How does a small protein grip a surface where oily side chains lie among charged ones? The target, a hemerythrin domain-containing protein from Chitinophagaceae, presents leucine, tryptophan and histidine alongside many lysines and arginines. Our 71-residue minibinder has to cover nonpolar surface without leaving polar groups buried and unpaired.

Target sequence: MNEEKKPIKRSKELTPLSKEHHEGLLFGWKIKQGLKNGTDHALIARYIQWFWDNDLQMHFRKEEAILAPHLSGGNEWVQRMFADHAAIKVLVEQCAKTIDENSFIKLADAVHDHIRFEERILFPYAEKEIPAETLAAMFEELNKIDKKATWEDEFWMRK

Starting binder: MYKLTEEQKEIFYELAAYSMGYENRELAQFRIDFLEKLDKEDIKSFLEFVPSPNENEKAKELLKKLIKALN

Here is the predicted structure of the unmutated complex.
């Protein structure tokens, strides 16, 4: 029997996290666009720190505090989630120290790969393992509106 | 700015479902809103960066189809 790969279906309950993943993918793209546009590295480094402080860190905290407790701590994908989060934090810190193209690219790639892992592997696993009533309770916590600061300088746009 | 045609949006919705788990069109709409702030060349750049087609031949096909439609 030939079966084509099917589209990824995201449960309603995890859509708040998936919407935040859109911003994470944009983050990686914006960094690379800034480099392509010749943007001052100091500006890119400030954007990276701003995104960590105002978006990405909170996103990781939600996954660690709201999602992970309902999964086995010994599960390899849960362990990878925590490891990726820690590695990305280190890369953010490295970007602030070295303020260079190589560190920016490493961070952008790490965030991109991490989000792909969560969307294609971790979240499907979670949707299968977590009972429906528990997912619904998680949704109430995940769907709370977070006020986010805005970033004004759209250095990723061409003139 | 570049406004996507309905045909281009339909291709994008299908691509997003295969590559990013955005089968729900409301989830995909946030991405369309961002894309429509960009010009054609930046849309192409974003589409080549964000989808990771290495493990999905359908996603590769849809990406090529959408890039062609933007030309």
């Amino acid at each position: 029997m030939n079966e084509e790969k099917k589209p990824i279906k995201r449960s309603k309950e995890l859509t708040p996290l998936s919407k935040e993943h859109h911003e994470g993918l944009l983050f990686g793209w914006k960094i690379k666009q800034g480099l392509k546009n010749g943007t001052d590295h100091a500006l890119i480094a400030r954007y990276i720190q701003w995104f960590w402080d105002n978006d990405l860190q909170m996103h990781f905290r939600k996954e660690e505090a709201i999602l992970a407790p309902h999964l086995s701590g010994g599960n390899e994908w849960v362990q990878r989630m925590f490891a990726d989060h820690a590695a990305i934090k280190v890369l953010v810190e490295q970007c602030a120290k070295t303020i260079d193209e190589n560190s920016f690219i490493k961070l952008a790639d790490a965030v991109h790969d991490h989000i792909r892992f969560e969307e294609r592997i971790l979240f499907p696993y979670a949707e299968k393992e977590i009972p429906a009533e528990t997912l619904a309770a998680m949704f109430e916590e995940l769907n709370k509106i977070d006020k986010k600061a805005t970033w004004e300088d759209e250095f990723w746009m061409r003139k | 700015m570049y406004k996507l045609t309905e045909e281009q949006k339909e291709i994008f919705y299908e691509l997003a479902a295969y590559s990013m788990g955005y089968e729900n069109r409301e989830l995909a709409q946030f991405r369309i809103d961002f894309l429509e702030k960009l010009d054609k060349e930046d849309i192409k750049s974003f589409l080549e960066f964000v989808p990771s087609p290495n493990e999905n031949e359908k996603a590769k096909e849809l990406l090529k189809k959408l890039i062609k439609a933007l030309n």

All structures and outcomes here are computed predictions, with no experimental check. Residues belong to the binder unless identified as the target's.

Q: Loop residue E23 only grazes target K9, and E41 in helix 3 only grazes target R158. What comes of E23->N with E41->Y?

A: Predicted binding is reduced, and the starting design stays. The variant cannot be placed reliably on the target, and such faint original contacts do not explain the loss.

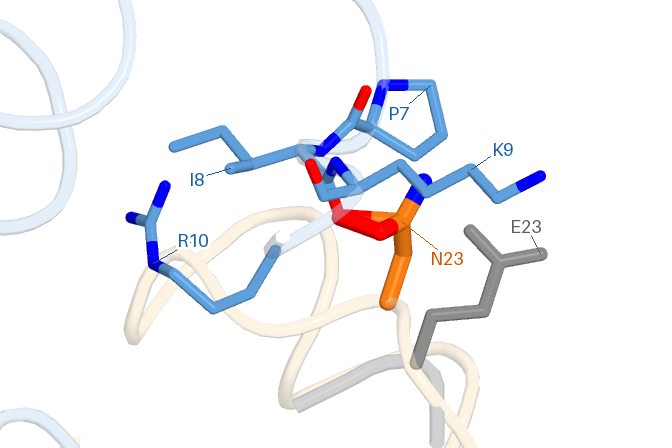
E23->N beside target P7, I8, K9 and R10, with the old side chain gray, the new one orange and target residues blue. In every panel, a dashed line is a polar contact in that particular model; the text goes by what most predictions agree on, which may be fewer bonds.

Q: Y18 in helix 1 rests against target K6 and P7. What if Y18->D accompanies E41->Y?

A: Predicted binding is greatly reduced, with no dependable pose. Both variants so far share E41->Y, so the steeper fall points toward position 18, where a small, charged aspartate would poorly replace a ring lying against proline.

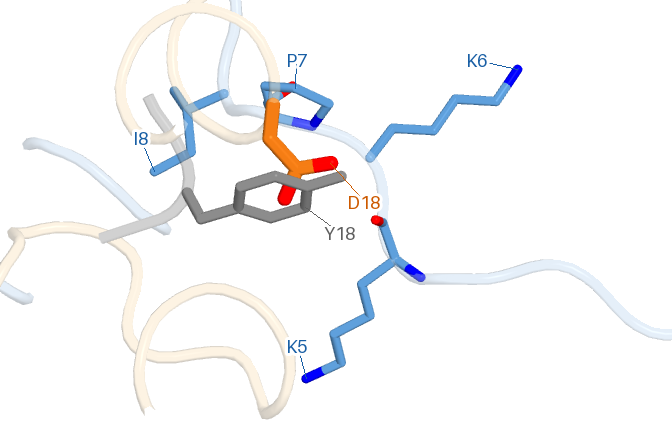
Y18->D near target K5, K6, P7 and I8, with the variant laid onto the earlier design's pose.

Q: Loop residue D39 forms a salt bridge with target R158, while F49 in helix 3 nestles among target G28, W29, K32 and H112. How do D39->W and F49->Y fare?

A: They reduce predicted binding and leave the pose uncertain. Burying a tyrosine hydroxyl may be costly, or tryptophan may suit the loop less well than an acid does.

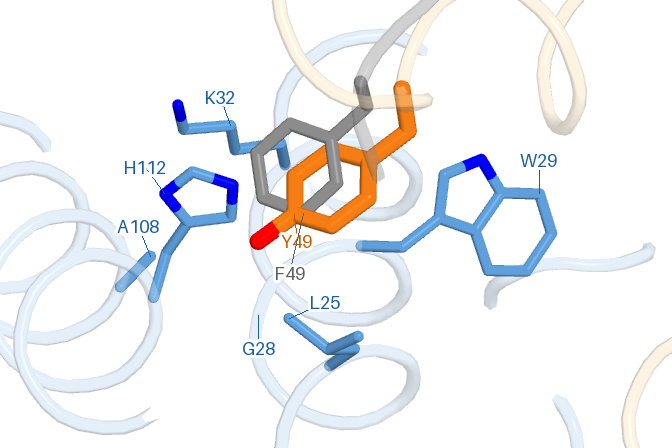
F49->Y among target L25, G28, W29, K32, A108 and H112.

Q: E41 brushes target R158, and loop residue E55 brushes target R120. What follows from E41->P and E55->F?

A: The variant has reduced predicted binding and no trustworthy placement. Removing acids near arginines may weaken electrostatic attraction, though neither mutation is tested alone.

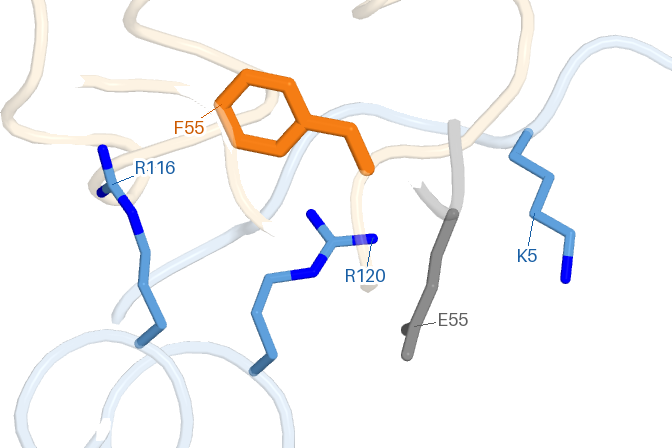
E55->F near target K5, R116 and R120.

Q: In helix 3, D42 pairs with target R158 and hydrogen-bonds to target Q33, while S45 hydrogen-bonds to target W29 and Q33. What about D42->Y with S45->V?

A: A large reduction in predicted binding follows, and the starting design is kept. Without a reliable pose we can only infer a cause: valine lacks serine's hydrogen-bonding hydroxyl, and tyrosine may crowd this polar patch.

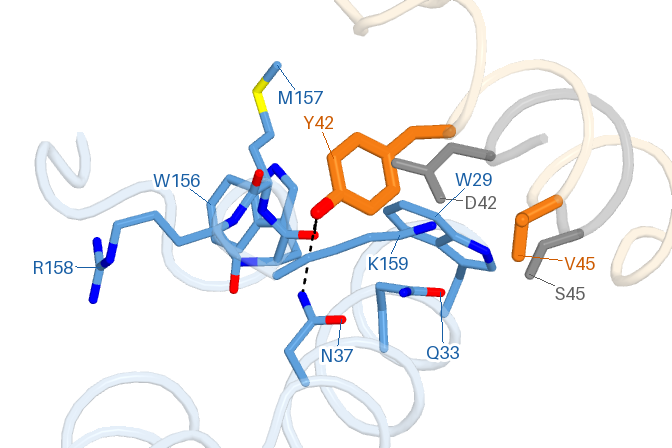
D42->Y and S45->V with target W29, Q33, N37, W156, M157, R158 and K159.

Q: F46 in helix 3 lies against target L26 and W29. What does F46->V do?

A: It improves predicted binding, giving the best design so far. V46 keeps only the contact with target W29, while F34 now reaches target K30. The smaller side chain may let neighboring helix 2 settle more closely.

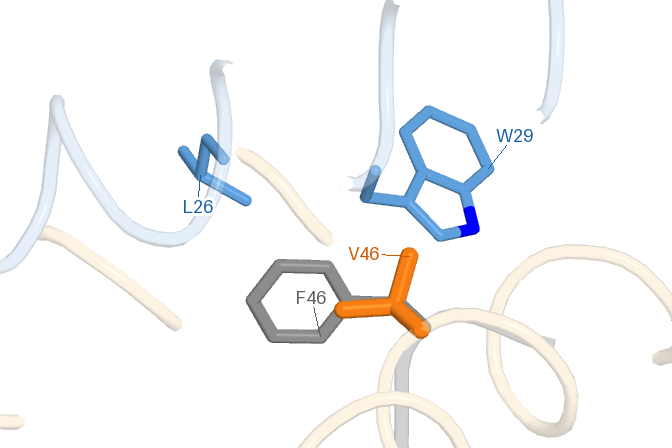
F46->V beside target L26 and W29.

Q: In this design, E23 leans on target P7 and E55 forms a salt bridge with target R116. How do E23->Y and E55->N compare?

A: Predicted binding is reduced, so neither is kept. Y23 merely skims target P7 through R10, and N55 finds no lasting partner. The variant seems to surrender contacts without replacing them.

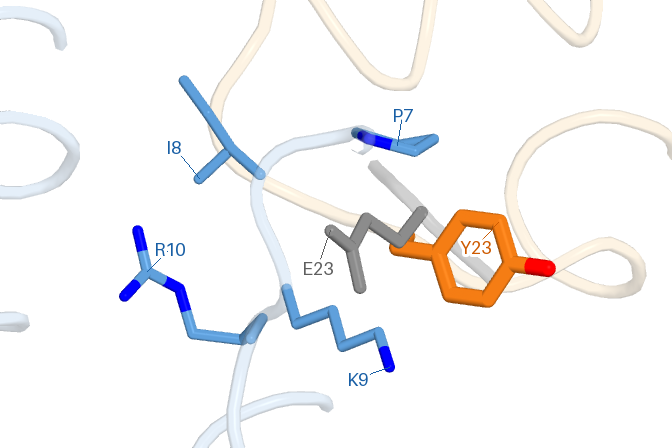
E23->Y alongside target P7, I8, K9 and R10.

Q: R31 in helix 2 touches target H22, and F49 sits among target G28, W29, K32 and H112. What happens with R31->F and F49->W?

A: Predicted binding is improved and both carry forward, although E55 loses its salt bridge with target R116. F31 covers target H22 and L26. W49 keeps the old ring's contacts, reaches target A108, hydrogen-bonds to the backbone of target L25 and makes a backbone hydrogen bond with target H112. The indole plausibly fills the pocket while satisfying a carbonyl, and phenylalanine suits a leucine neighbor, but either mutation could supply the gain.

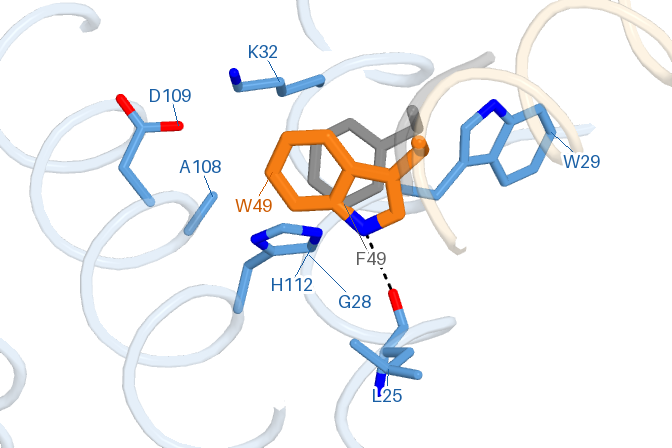
F49->W among target L25, G28, W29, K32, A108, D109 and H112.

Q: Y18 now lies along target K5, K6 and P7, and F31 against target H22 and L26. Where do Y18->K and F31->W lead?

A: To reduced predicted binding, and both are dropped. K18 touches only target P7, and the backbone hydrogen bond between A17 and target I8 disappears. W31 keeps its packing and adds a hydrogen bond to target H22, so losing the tyrosine is the likelier cause.

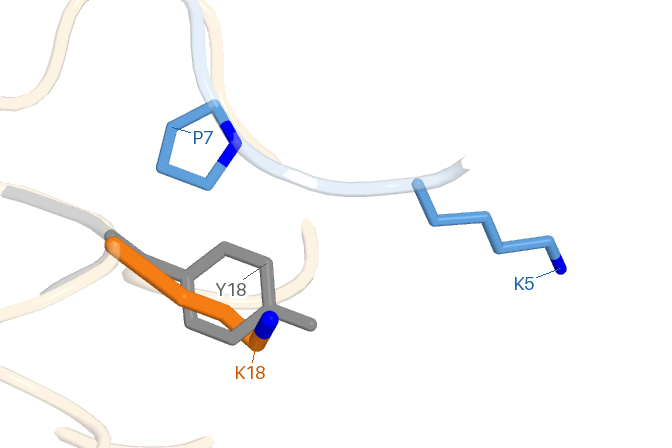
Y18->K near target K5 and P7, with the old binder laid onto the new pose.

Q: With F31 on target H22 and L26, and D39 paired with target R158, what is the effect of F31->P and D39->T?

A: The pair reduces predicted binding. P31 has no persistent contact, T39 touches target R158 without a charge to offer, and E55 loses a salt bridge with target R120. Proline removes the ring and may also distort helix 2.

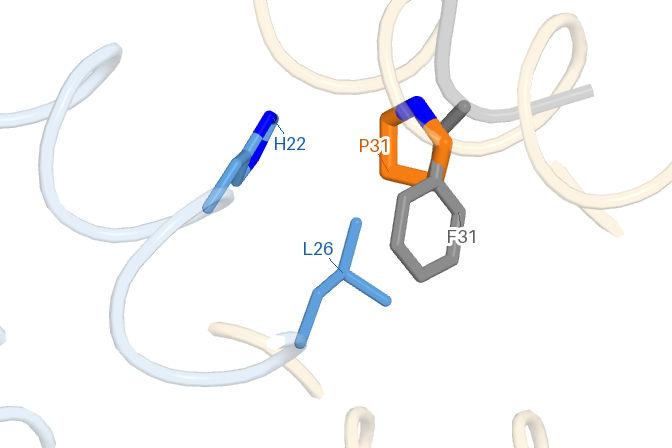
F31->P beside target H22 and L26.

Q: L27 in helix 2 rests on target K19, and D42 engages target Q33 and R158. How about L27->E and D42->P?

A: Predicted binding is about unchanged, and the best design so far stands. E27 still meets target K19 and P42 rests on target W29, but the polar contacts of D42 and the salt bridge from D39 to target R158 vanish. Those links may be dispensable, or gains may offset their loss.

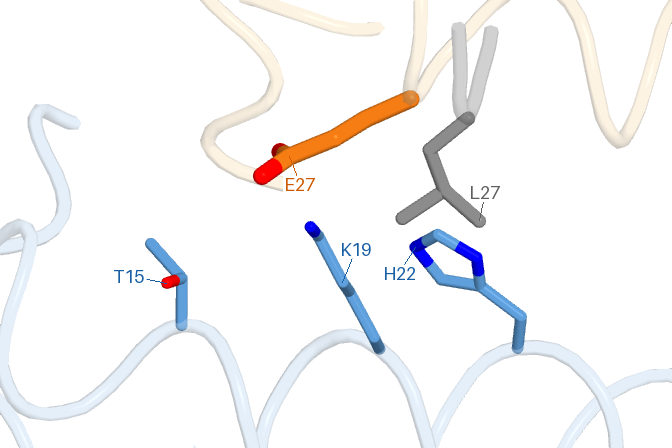
L27->E near target T15, K19 and H22.

Q: E23 currently forms a salt bridge with target K9. What does E23->Y do alone?

A: It leaves predicted binding essentially unchanged and is not adopted. Y23 only brushes target P7 through R10, so that salt bridge seems to add little. This hints that E55->N caused the earlier paired loss, although the surrounding design has since changed.

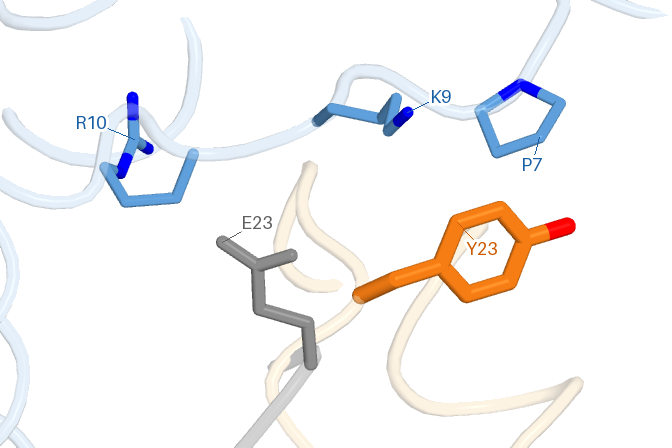
E23->Y near target P7, K9 and R10.

Q: E23 pairs with target K9, L27 touches target K19, F30 in helix 2 touches the target's own E23, and A69 in helix 4 has no stable contact. What results from E23->Y, L27->I, F30->L and A69->S?

A: Improved predicted binding makes this the best design so far. I27 spans target S18 and K19, L30 meets target H22, and E26 gains packing and a salt bridge with target K19. Y22 lets go of target H22, and E55 loses its bridge to target R120. Since Y23 scarcely reaches target I8 and S69 stays out of contact, a better fit along helix 2 is the likely, though unisolated, reason.

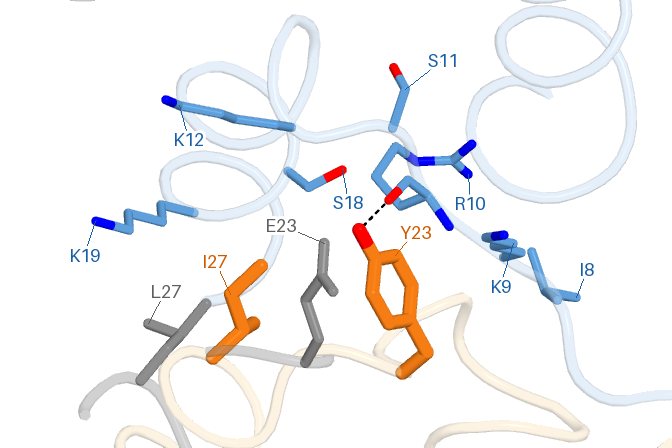
L27->I and E23->Y with target I8 through K12, S18 and K19.

Q: Y23 grazes target I8, L30 touches target H22, loop residue L38 lies on target W29 and M157, and E41 grazes target R158. What do Y23->R, L30->E, L38->F and E41->N bring?

A: Predicted binding is reduced, and none is kept. F38 adds target W156, and M20, K37 and D39 gain contacts, but R23 hardly reaches target P7, while E30 and N41 hold nothing steadily. E26 releases target K19, and S19 loses a backbone hydrogen bond to target R120. The losses along helix 2 may outweigh the gains.

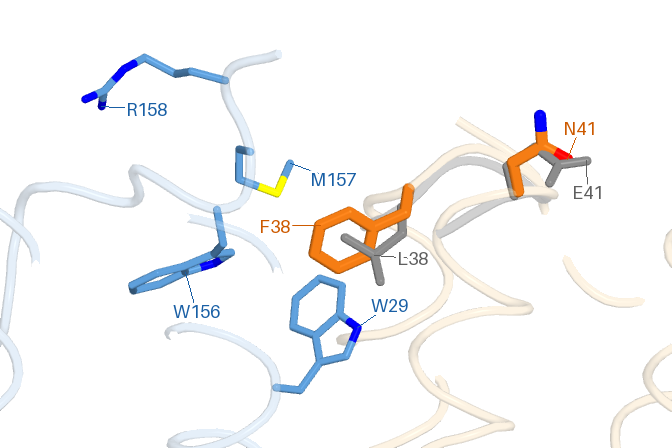
L38->F and E41->N with target W29, W156, M157 and R158.

Q: Y23 makes only glancing contact with target I8, and P51 in helix 3 has no steady partner. How do Y23->I and P51->F fare?

A: They improve predicted binding, and both carry forward. I23 settles against target K9, while F51 just brushes target R116. S19 gains a hydrogen bond to target R116, and M20 meets target R116 and E119. Isoleucine may suit lysine's hydrocarbon stem, and replacing proline may let the backbone adjust; their shares cannot be separated.

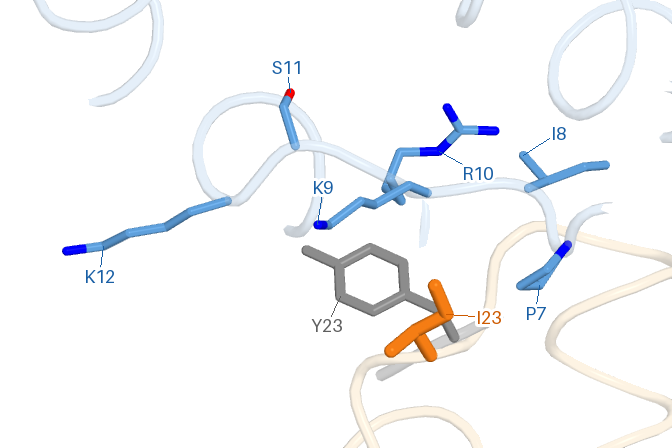
Y23->I alongside target P7 through K12.

Q: I27 touches target S18 and K19, L30 touches target H22, W49 fills the pocket by target L25 and A108, and F51 skims target R116. What if I27->L, L30->F, W49->F and F51->P restore the starting residues?

A: Predicted binding is sharply reduced. F49 loses target A108 and the hydrogen bond to target L25. L27 keeps the same partners, F30 touches target H22, E23 and L26, and P51 stays peripheral. Y22 regains target H22, but M20, E26 and D42 each lose packing. Removing the indole is a plausible cause, though the other reversions may contribute.

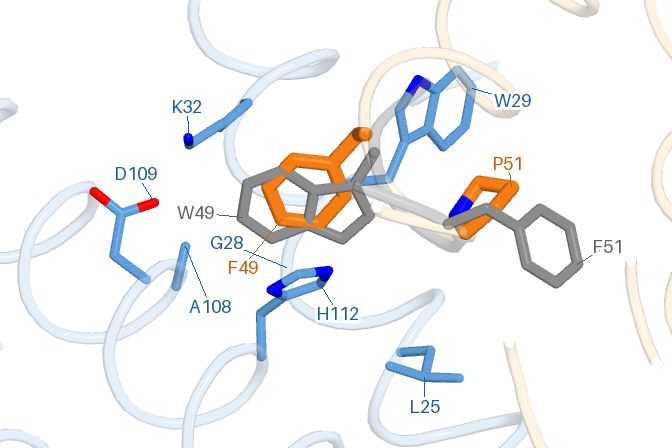
W49->F and F51->P with target L25, G28, W29, K32, A108, D109 and H112.

The best design overall carries E23->I, L27->I, F30->L, R31->F, F46->V, F49->W, P51->F and A69->S. Its predicted binding is greatly improved over the start, and its interface is modelled with confidence.

Final binder: MYKLTEEQKEIFYELAAYSMGYINREIAQLFIDFLEKLDKEDIKSVLEWVFSPNENEKAKELLKKLIKSLN

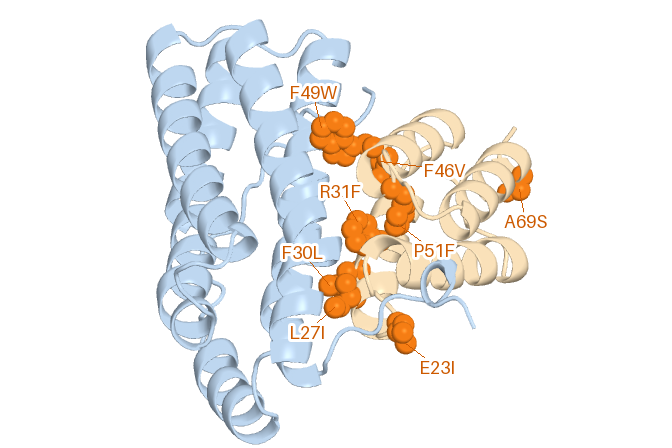
The whole final complex, with the target pale blue, the binder pale orange and side chains that differ from the start as orange spheres.

The predictions favor a fitted nonpolar face over target H22, L25, L26 and W29, built from L30, F31, F34, L38, V46 and V50. Size matters position by position: valine beats phenylalanine at 46, the only gain traced to a single mutation, while the leading designs have tryptophan at 49, offering both bulk and a hydrogen bond donor. At the target's N-terminal loop, they favor the ring of Y18 against target P7, beside the backbone pairing of A17 with target I8. Isoleucines at 23 and 27 lie along target lysines.

Around that core, the favored design places acids at 26, 39 and 42 opposite target K19 and R158, and serines at 19 and 45 for hydrogen bonds, although individual salt bridges can be expendable. With the caution that these mutations came in combinations, the predictions argue against charge at 18 or 30, proline at 31, replacing E41, and exchanging the polar pair at 42 and 45 for bulkier, oilier side chains.